# Tuning an antibody Fv against a bacterial DUF1801 domain-containing protein

Target sequence: MTVHPGDLSVEAYLAAVPEQRRPALERLRELVHQHLPDHVEDMTYKMPSYSANGQVEVAFASQKQYISVYFLLPSVMQQHHDRLQGHNYGKCCLRFSHPDRIDWPLLADLLVTTRSAEDRSCS

Starting heavy and light chains, each numbered sequentially: VH: QVQLVQSGGEVKKPGASVKVSCKASGYSSNINFFSWVRQAPGQGLEWMGWIIDLFELEKYAQKVQGRVSMTIDTHTSTANMELRSLRSDDTAVYYCAKLSGGGNNNLSTLTMAVWGQGTTVTVSS VL: DVVMTQSPLSLPVTLGQPASISCRSSQSLLDSKGNTVLSWFQQRPGQSPRRLIYKASNRDSGVPDRFSGSGSGTDFTLKISRVEAEDVGVYYCMQNLSDSWTFGGGTKVEIK

Structure prediction before any mutation:
């Protein structure tokens, strides 16, 4: 099967990321499916994106300098503030400079918090 | 609801740079997804690039790759486009646009829903 | 890059009559989720462009119902059921299926 340049899918995205990052991003995709089985997966923001009720709540990407994971419900990151210490984080994102630095237990907990969240809007 | 107001027109010499700004009002989203489009006199629309600030993503059209930079200042809700090493064929009206798919969330179909008024850039020797 | 070809280049129309504008892409615009990633824009003389249609057939808010879009795969059509004086301008199709977006060359609608 020939992949057209215009066929943007999560599979095509993962095939195009740097080889050294691909296993980690595939594992991240699996982790998101495990914890958010009812979220819709697509490429809404030009990266693997996961929606509930038409709103993207999680996304991740291979960026130039790091792997980024986005938690777009602001209460999710806030509930885990003490565990963010020592990580590179922003208001709605966690950044990992290398696959070996990924904090898989933290990501799993953030996904569990996303699944159970009562507030479904990012303010 | 959302309005985009662009900076004023400019006259530049070849080799100079230009920076066009685009201020959004009525904006309430944490996600800023903007595109820039230009139109040379008597010509069609030419896409220049897009930028998503929160996700630190941008893509530039091949024709301007290496000469263009796009940024968003979230404090002022202002998108900026800089085009360097200007040539006479960069003379155009430059538009900013904010992307939407017609609802709260949209799949890969986000496109330019709200447009600025345009900024005329004239490059003459 | 995906090439977008519009026809006709110029379309003189009589007020109150229908108009039809064609757009063809060099590749399918169907994404992996079944969406057709094609938009139509209108540019009236001296004005900024305005989005009319997204996803090939969905009218944007505030767009009159005399505008309709159709098509799939590589062949797309914008129809105006009854042309009004305010419909004068240039119409562009655009694909954003790929990361590099492309416009068609435009179709100028004029009242004859």
């Amino acid at each position: 099967m020939t992949v057209h340049p215009g066929d943007l899918s999560v599979e095509a995205y993962l095939a195009a990321v740097p080889e050294q990052r691909r296993p980690a991003l595939e594992r991240l995709r699996e982790l998101v499916h495990q914890h958010l089985p009812d979220h819709v997966e697509d490429m809404t923001y030009k990266m693997p994106s996961y929606s509930a009720n038409g709103q993207v709540e999680v996304a991740f990407a291979s960026q130039k300098q790091y792997i980024s994971v986005y938690f777009l419900l602001p209460s999710v990151m806030q509930q885990h503030h003490d565990r963010l210490q020592g990580h590179n984080y922003g208001k709605c994102c966690l950044r990992f400079s290398h696959p070996d630095r990924i904090d898989w237990p933290l990501l799993a907990d953030l996904l569990v918090t996303t699944r159970s969240a009562e507030d479904r809007s990012c303010s | 609801q959302v309005q985009l107001v662009q900076s004023g027109g400019e006259v530049k010499k070849p080799g100079a740079s230009v920076k066009v700004s685009c201020k959004a009002s009525g904006y309430s989203s944490n996600i800023n997804f903007f595109s820039w489009v230009r139109q040379a006199p008597g010509q069609g629309l030419e896409w220049m690039g897009w930028i998503i600030d929160l996700f630190e993503l941008e893509k530039y059209a091949q024709k301007v790759q290496g000469r263009v930079s796009m940024t968003i200042d979230t404090h002022t809700s202002t998108a900026n486009m800089e085009l360097r090493s200007l040539r006479s064929d960069d003379t155009a009206v430059y538009y900013c646009a904010k992307l939407s798919g017609g609802g709260n969330n949209n799949l890969s179909t986000l496109t330019m829903a709200v447009w600025g008024q345009g900024t005329t850039v004239t490059v003459s020797s | 890059d995906v090439v977008m070809t519009q026809s006709p280049l110029s379309l003189p129309v009589t007020l109150g009559q229908p108009a039809s504008i064609s757009c063809r892409s060099s590749q399918s615009l169907l994404d992996s989720k079944g969406n057709t990633v094609l938009s139509w824009f209108q540019q009236r003389p001296g004005q900024s462009p305005r989005r009319l249609i997204y996803k090939a057939s969905n009218r944007d808010s505030g767009v009159p119902d005399r505008f309709s879009g159709s098509g799939s795969g590589t062949d797309f059509t914008l129809k105006i059921s009854r042309v009004e004086a305010e419909d004068v301008g240039v119409y562009y199709c655009m694909q954003n299926l790929s990361d590099s977006w492309t416009f068609g060359g435009g179709t100028k609608v004029e009242i004859k």

All structures and binding outcomes here come from computer prediction, and none is an experimental measurement.

## Round 1: light 97

Light L97→I is predicted to bind more tightly than the starting antibody and becomes the working design. The leucine, in CDR-L3, only grazes target D7 and L8, and the isoleucine only grazes P5. Such faint contacts do not explain the gain, but the antibody shifts on the target, so branching closer to the backbone may help it settle differently.

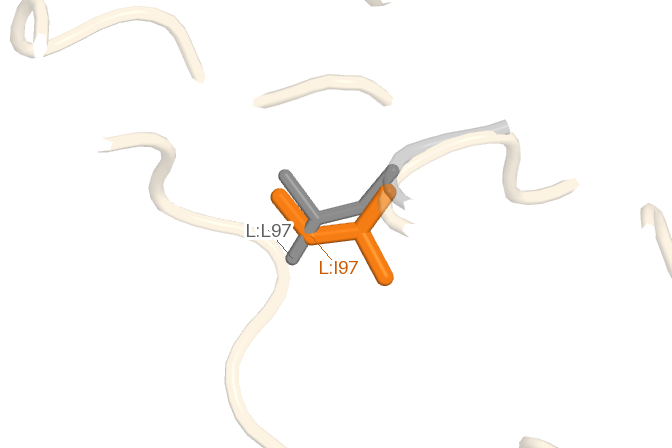
Light L97→I, with the old binder laid onto the new pose and the old side chain gray, the new one orange and no target residue (blue in close-ups) near enough to draw. Each close-up shows one of several predicted models, with close polar atoms joined by dashes; a bond that most other predictions lack is treated as absent in the text.

## Round 2: heavy 106, light 98 and 100

With heavy N106→Y, light S98→T and light S100→A, predicted affinity increases, and all three are carried forward. In CDR-H3, N106 merely brushes target T44. The tyrosine lies against T44, S51, G54 and V56 and hydrogen-bonds to S51, a good use of a broad ring with a polar tip. Neighboring heavy N105 gains packing on target V56 and a hydrogen bond to its backbone, while heavy I31 leaves Y45 and light K33 loses a hydrogen bond to T44.

Neither new CDR-L3 residue holds a steady target contact. The tyrosine is therefore the likeliest contributor, though it is not tested alone.

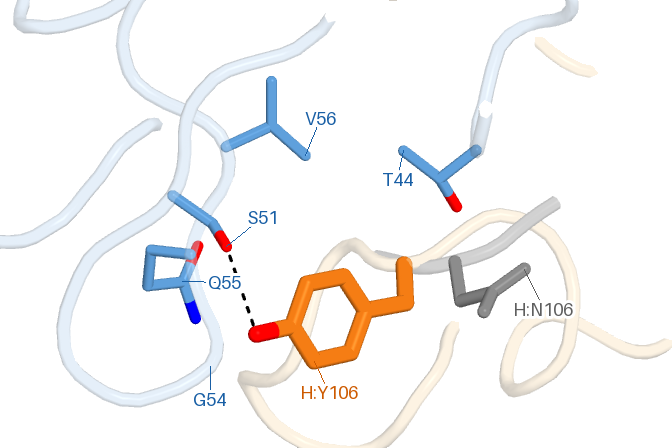
Heavy N106→Y with target T44, S51, G54, Q55 and V56.

## Round 3: heavy 27, 55 and 104

Heavy Y27→G, F55→P and N104→S together rank far worse and are discarded. The variant has no reliable pose, so only the old contacts offer clues. Y27 has no steady contact, and N104 just skims target G54 and Q55. F55, in CDR-H2, nestles among target Y45, M47, Y70 and L72, and its backbone hydrogen-bonds to Q63. Proline removes the aromatic ring and constrains the backbone, which makes it the main suspect.

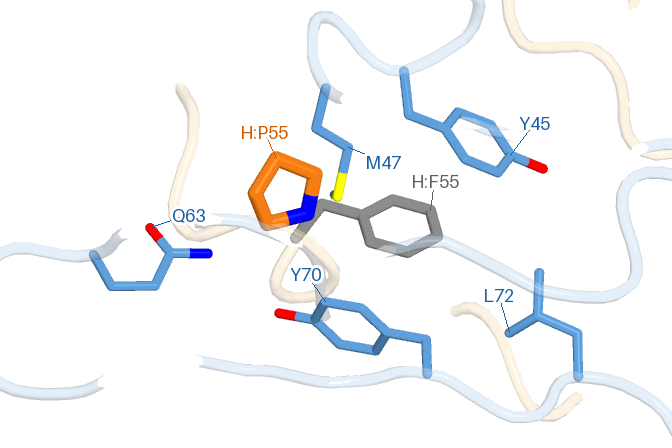
Heavy F55→P with target Y45, M47, Q63, Y70 and L72.

## Round 4: heavy 104, light 96

Heavy N104→S with light N96→T is predicted to strengthen binding, and both enter the working design. Serine skims target G54 and Q55 as asparagine does, and light 96 has no steady target contact in either form. Heavy N30 loses its packing on target C92, and heavy L107 its packing on T44, so the contacts leave the gain unexplained. The result does suggest that serine at 104 is not what sinks round 3.

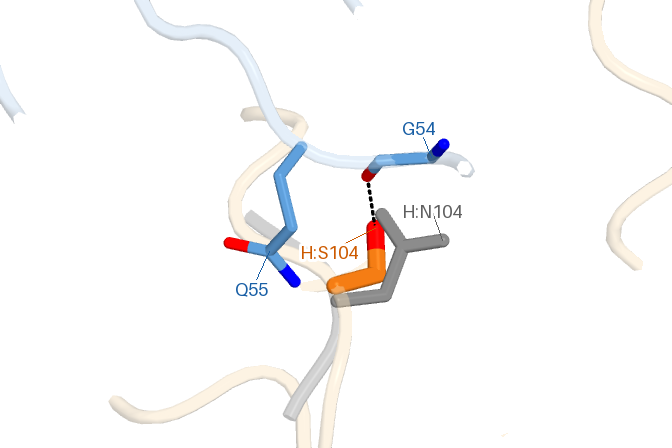
Heavy N104→S with target G54 and Q55.

## Round 5: heavy 33 and 58, light 33

The combination of heavy F33→Q, heavy E58→T and light K33→H scores about level with the working design, which stays as it is. Glutamine gives up the packing of F33 on target Y45, and heavy 58 makes no steady contact before or after. In CDR-L1, histidine replaces lysine's packing and salt bridge on target D42 with a hydrogen bond, which may be an adequate substitute.

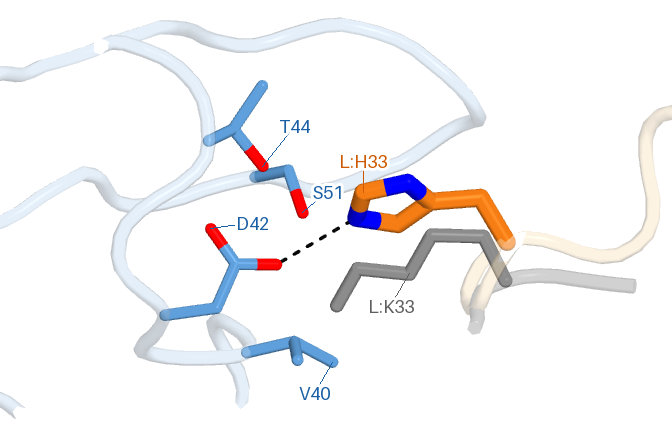
Light K33→H with target V40, D42, T44 and S51.

## Round 6: heavy 54, 55 and 107

Heavy L54→H, F55→N and L107→V are predicted to weaken binding greatly and are dropped. No dependable pose emerges. In the working design, L54 rests on target Y70 and C92, F55 fills the adjoining hydrophobic patch, and L107 leans on Y45. More polar or shorter side chains probably cover this surface poorly, although the blame cannot be divided among them.

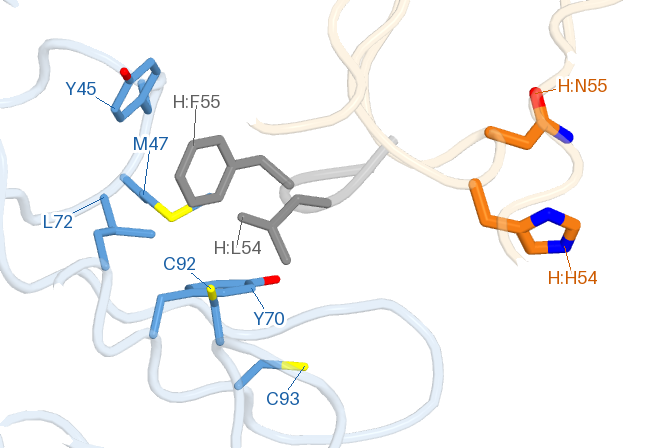
Heavy F55→N and L54→H, laid onto the earlier pose, with target Y45, M47, Y70, L72, C92 and C93.

## Round 7: heavy 29, 56 and 57

A variant carrying heavy S29→E, E56→I and L57→W scores far below the working design and is set aside. E56 packs on target Q63 and Y66 and hydrogen-bonds to Y66, whereas isoleucine cannot make that bond and has no steady contact. Tryptophan still meets Y45 and K46 as leucine does, and E29 reaches S123.

The pose shifts, however. Heavy L54 and F55 lose their backbone hydrogen bonds to target Y70 and Q63, and F55 leaves L72. The lost polar anchor or the added bulk could be unseating CDR-H2.

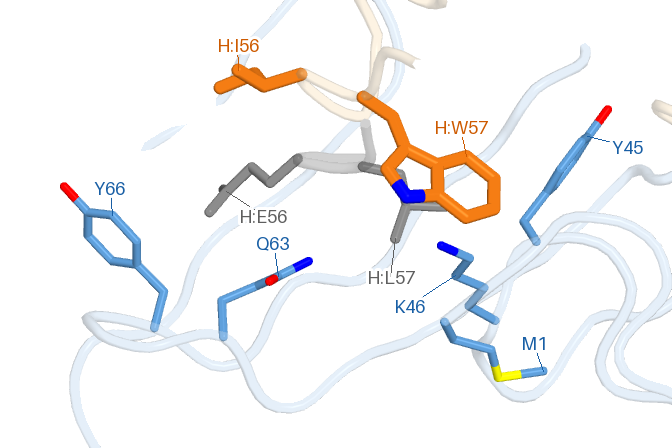
Heavy L57→W and E56→I with target M1, Y45, K46, Q63 and Y66.

## Round 8: heavy 33

On its own, heavy F33→Q leaves predicted affinity about unchanged and is not adopted. The CDR-H1 contact with target Y45 disappears, while heavy N105 gains a backbone hydrogen bond to Q55. This ring seems dispensable, perhaps because heavy F55, L57 and L107 also surround Y45.

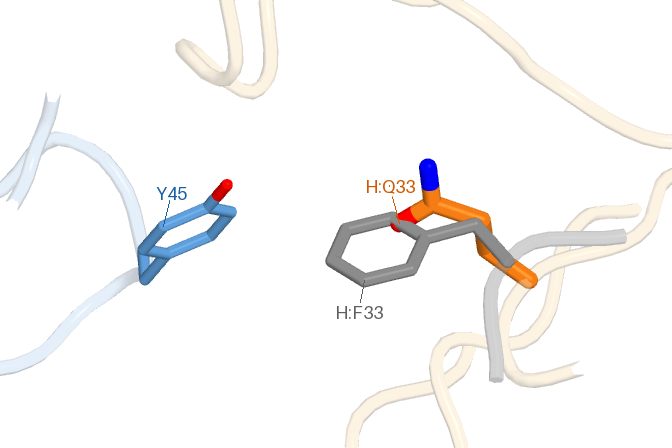
Heavy F33→Q with target Y45.

## Round 9: heavy 104 and 109, light 37

Predicted affinity decreases with heavy S104→N, heavy T109→D and light V37→N, so none is kept. Position 104 still skims target G54 and Q55, and the other two have no steady target contact in either form. Yet the pose moves, separating heavy N105 from target V56 and heavy Y106 from S51. Those contacts coexist with N104 in round 2, so the other changes may be disturbing the loops indirectly.

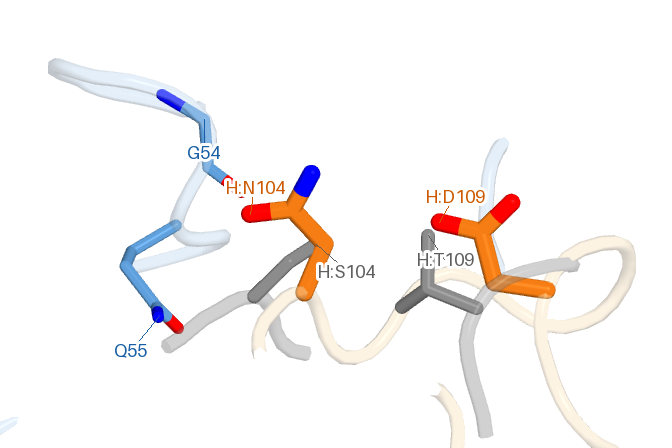
Heavy S104→N and T109→D with target G54 and Q55.

## Round 10: heavy 56

Heavy E56→H alone is predicted to bind more weakly, and glutamate stays. Histidine preserves the packing on target Q63 and the hydrogen bond to Y66, but it no longer packs against Y66, and heavy L54 slips off C92. A hydrogen bond alone seems insufficient here, and glutamate's flexible shape or negative charge may matter too.

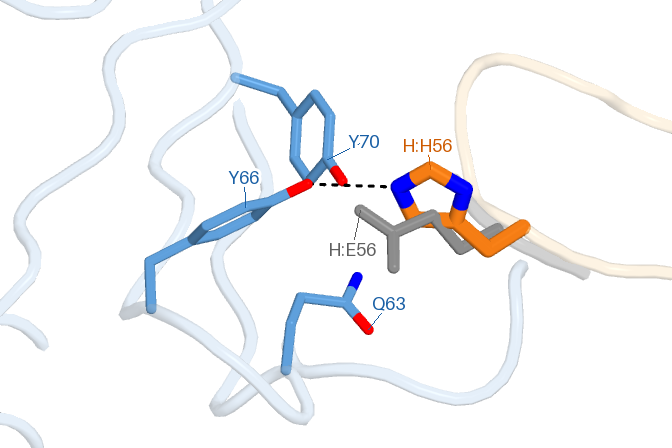
Heavy E56→H with target Q63, Y66 and Y70.

## Round 11: heavy 30 and 53

Heavy N30→P paired with D53→K ranks worse and is not carried forward. Neither original residue has a steady target contact, and of the replacements only proline comes close, brushing K91. Heavy L54 again loses target C92. A stiffer CDR-H1 or a reversed charge beside L54 might displace it, but the cause is uncertain.

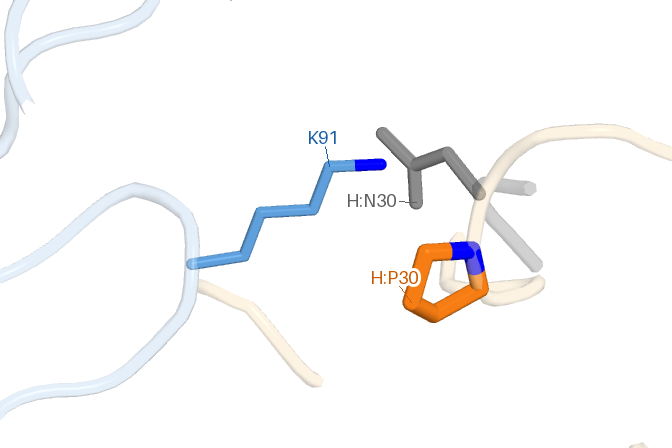
Heavy N30→P with target K91.

## Round 12: heavy 57, 104 and 105

With heavy L57→P, S104→G and N105→D, predicted affinity decreases sharply, and the working design stands. The variant cannot be placed with confidence. L57 normally packs on target Y45 and K46. N105 lies against Q55 and V56, bonding to the V56 backbone and, through its own backbone, to Y45. Aspartate lacks asparagine's side-chain hydrogen-bond donor, proline may distort CDR-H2, and glycine may loosen CDR-H3, so any of them could contribute.

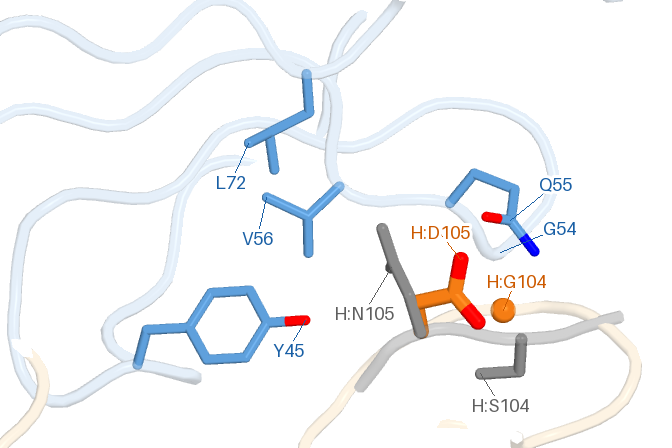
Heavy N105→D and S104→G, laid onto the earlier pose, with target Y45, G54, Q55, V56 and L72.

## Round 13: heavy 54 and 103

Heavy L54→G plus G103→E is predicted to bind much more weakly and is rejected. Both positions keep their backbone hydrogen bonds, to target Y70 and Q55 respectively. Glycine, however, has no side chain to cover Y70 and C92. Heavy E56 also stops packing on Y66, while heavy I31 picks up L72. Lost hydrophobic packing is a plausible cause, though glutamate at 103 may carry its own cost.

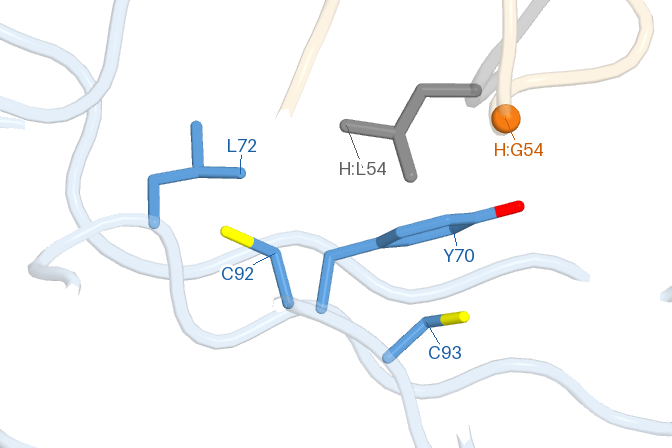
Heavy L54→G with target Y70, L72, C92 and C93.

## Round 14: heavy 29, 55 and 104

Together, heavy S29→R, F55→E and S104→T score far below the working design and are left behind. Glutamate keeps the backbone bond to target Q63 and forms a salt bridge with R95, but it abandons Y45, M47, Y70 and L72. R29 and T104 pack on target S123 and G54 respectively.

As the pose shifts, heavy L54 trades Y70 and C92 for Y45, heavy N105 gains a hydrogen bond to Y45, and heavy E56 loses its bond to Y66. The new contacts apparently cannot repay the loss of the aromatic anchor.

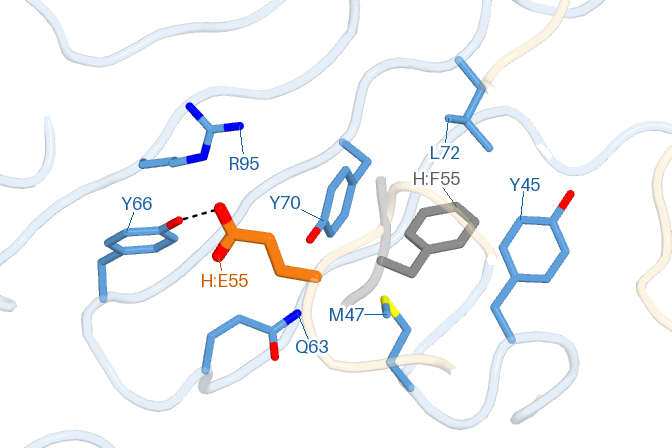
Heavy F55→E with target Y45, M47, Q63, Y66, Y70, L72 and R95.

## Round 15: heavy 33, light 33

Heavy F33→Q with light K33→H ranks about the same as the working design and does not replace it. Glutamine again leaves target Y45, while histidine packs on D42 and hydrogen-bonds to it. Read alongside rounds 5 and 8, this suggests that the lysine's salt bridge is replaceable.

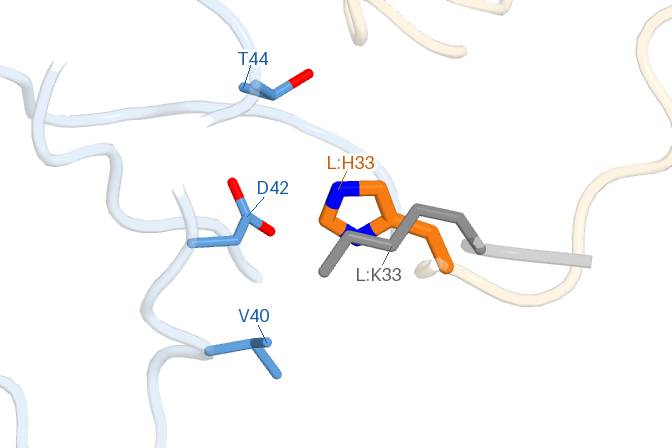
Light K33→H with target V40, D42 and T44.

## The final design

The best design is the one from round 4, carrying heavy N104→S and N106→Y with light N96→T, L97→I, S98→T and S100→A. It is predicted to bind far more tightly than the starting antibody, with a confidently modelled interface.

Final sequences: VH: QVQLVQSGGEVKKPGASVKVSCKASGYSSNINFFSWVRQAPGQGLEWMGWIIDLFELEKYAQKVQGRVSMTIDTHTSTANMELRSLRSDDTAVYYCAKLSGGGSNYLSTLTMAVWGQGTTVTVSS VL: DVVMTQSPLSLPVTLGQPASISCRSSQSLLDSKGNTVLSWFQQRPGQSPRRLIYKASNRDSGVPDRFSGSGSGTDFTLKISRVEAEDVGVYYCMQTITDAWTFGGGTKVEIK

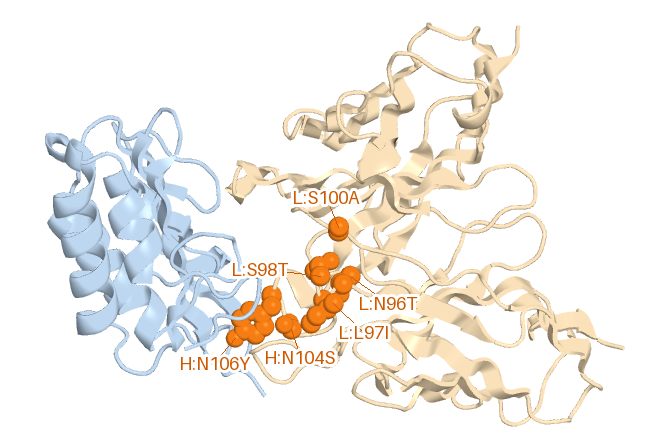
The whole final complex, with the target pale blue, the binder pale orange and side chains that differ from the start as orange spheres.

## What this target wants

The predictions favor a hydrophobic CDR-H2 against target Y45, M47, Y70, L72 and C92, with leucine at heavy 54 and 57 and phenylalanine at 55. Every variant altering these residues ranks far worse, though always with other changes present. At heavy 56, glutamate is preferred beside target Q63 and Y66.

In CDR-H3, the favored arrangement is glycine at heavy 103, serine at 104, asparagine at 105 bonding to the target's V56 backbone, tyrosine at 106 reaching S51, and leucine at 107 on Y45. The light chain adds D99, paired with target K46, and lysine or histidine at 33, facing D42. Heavy 33 tolerates losing its ring.

The predictions argue against proline, glycine or polar replacements in the hydrophobic part of CDR-H2, and against trading its packing for a salt bridge. They also call for care with new charges near the binding loops, even at positions that do not touch the target.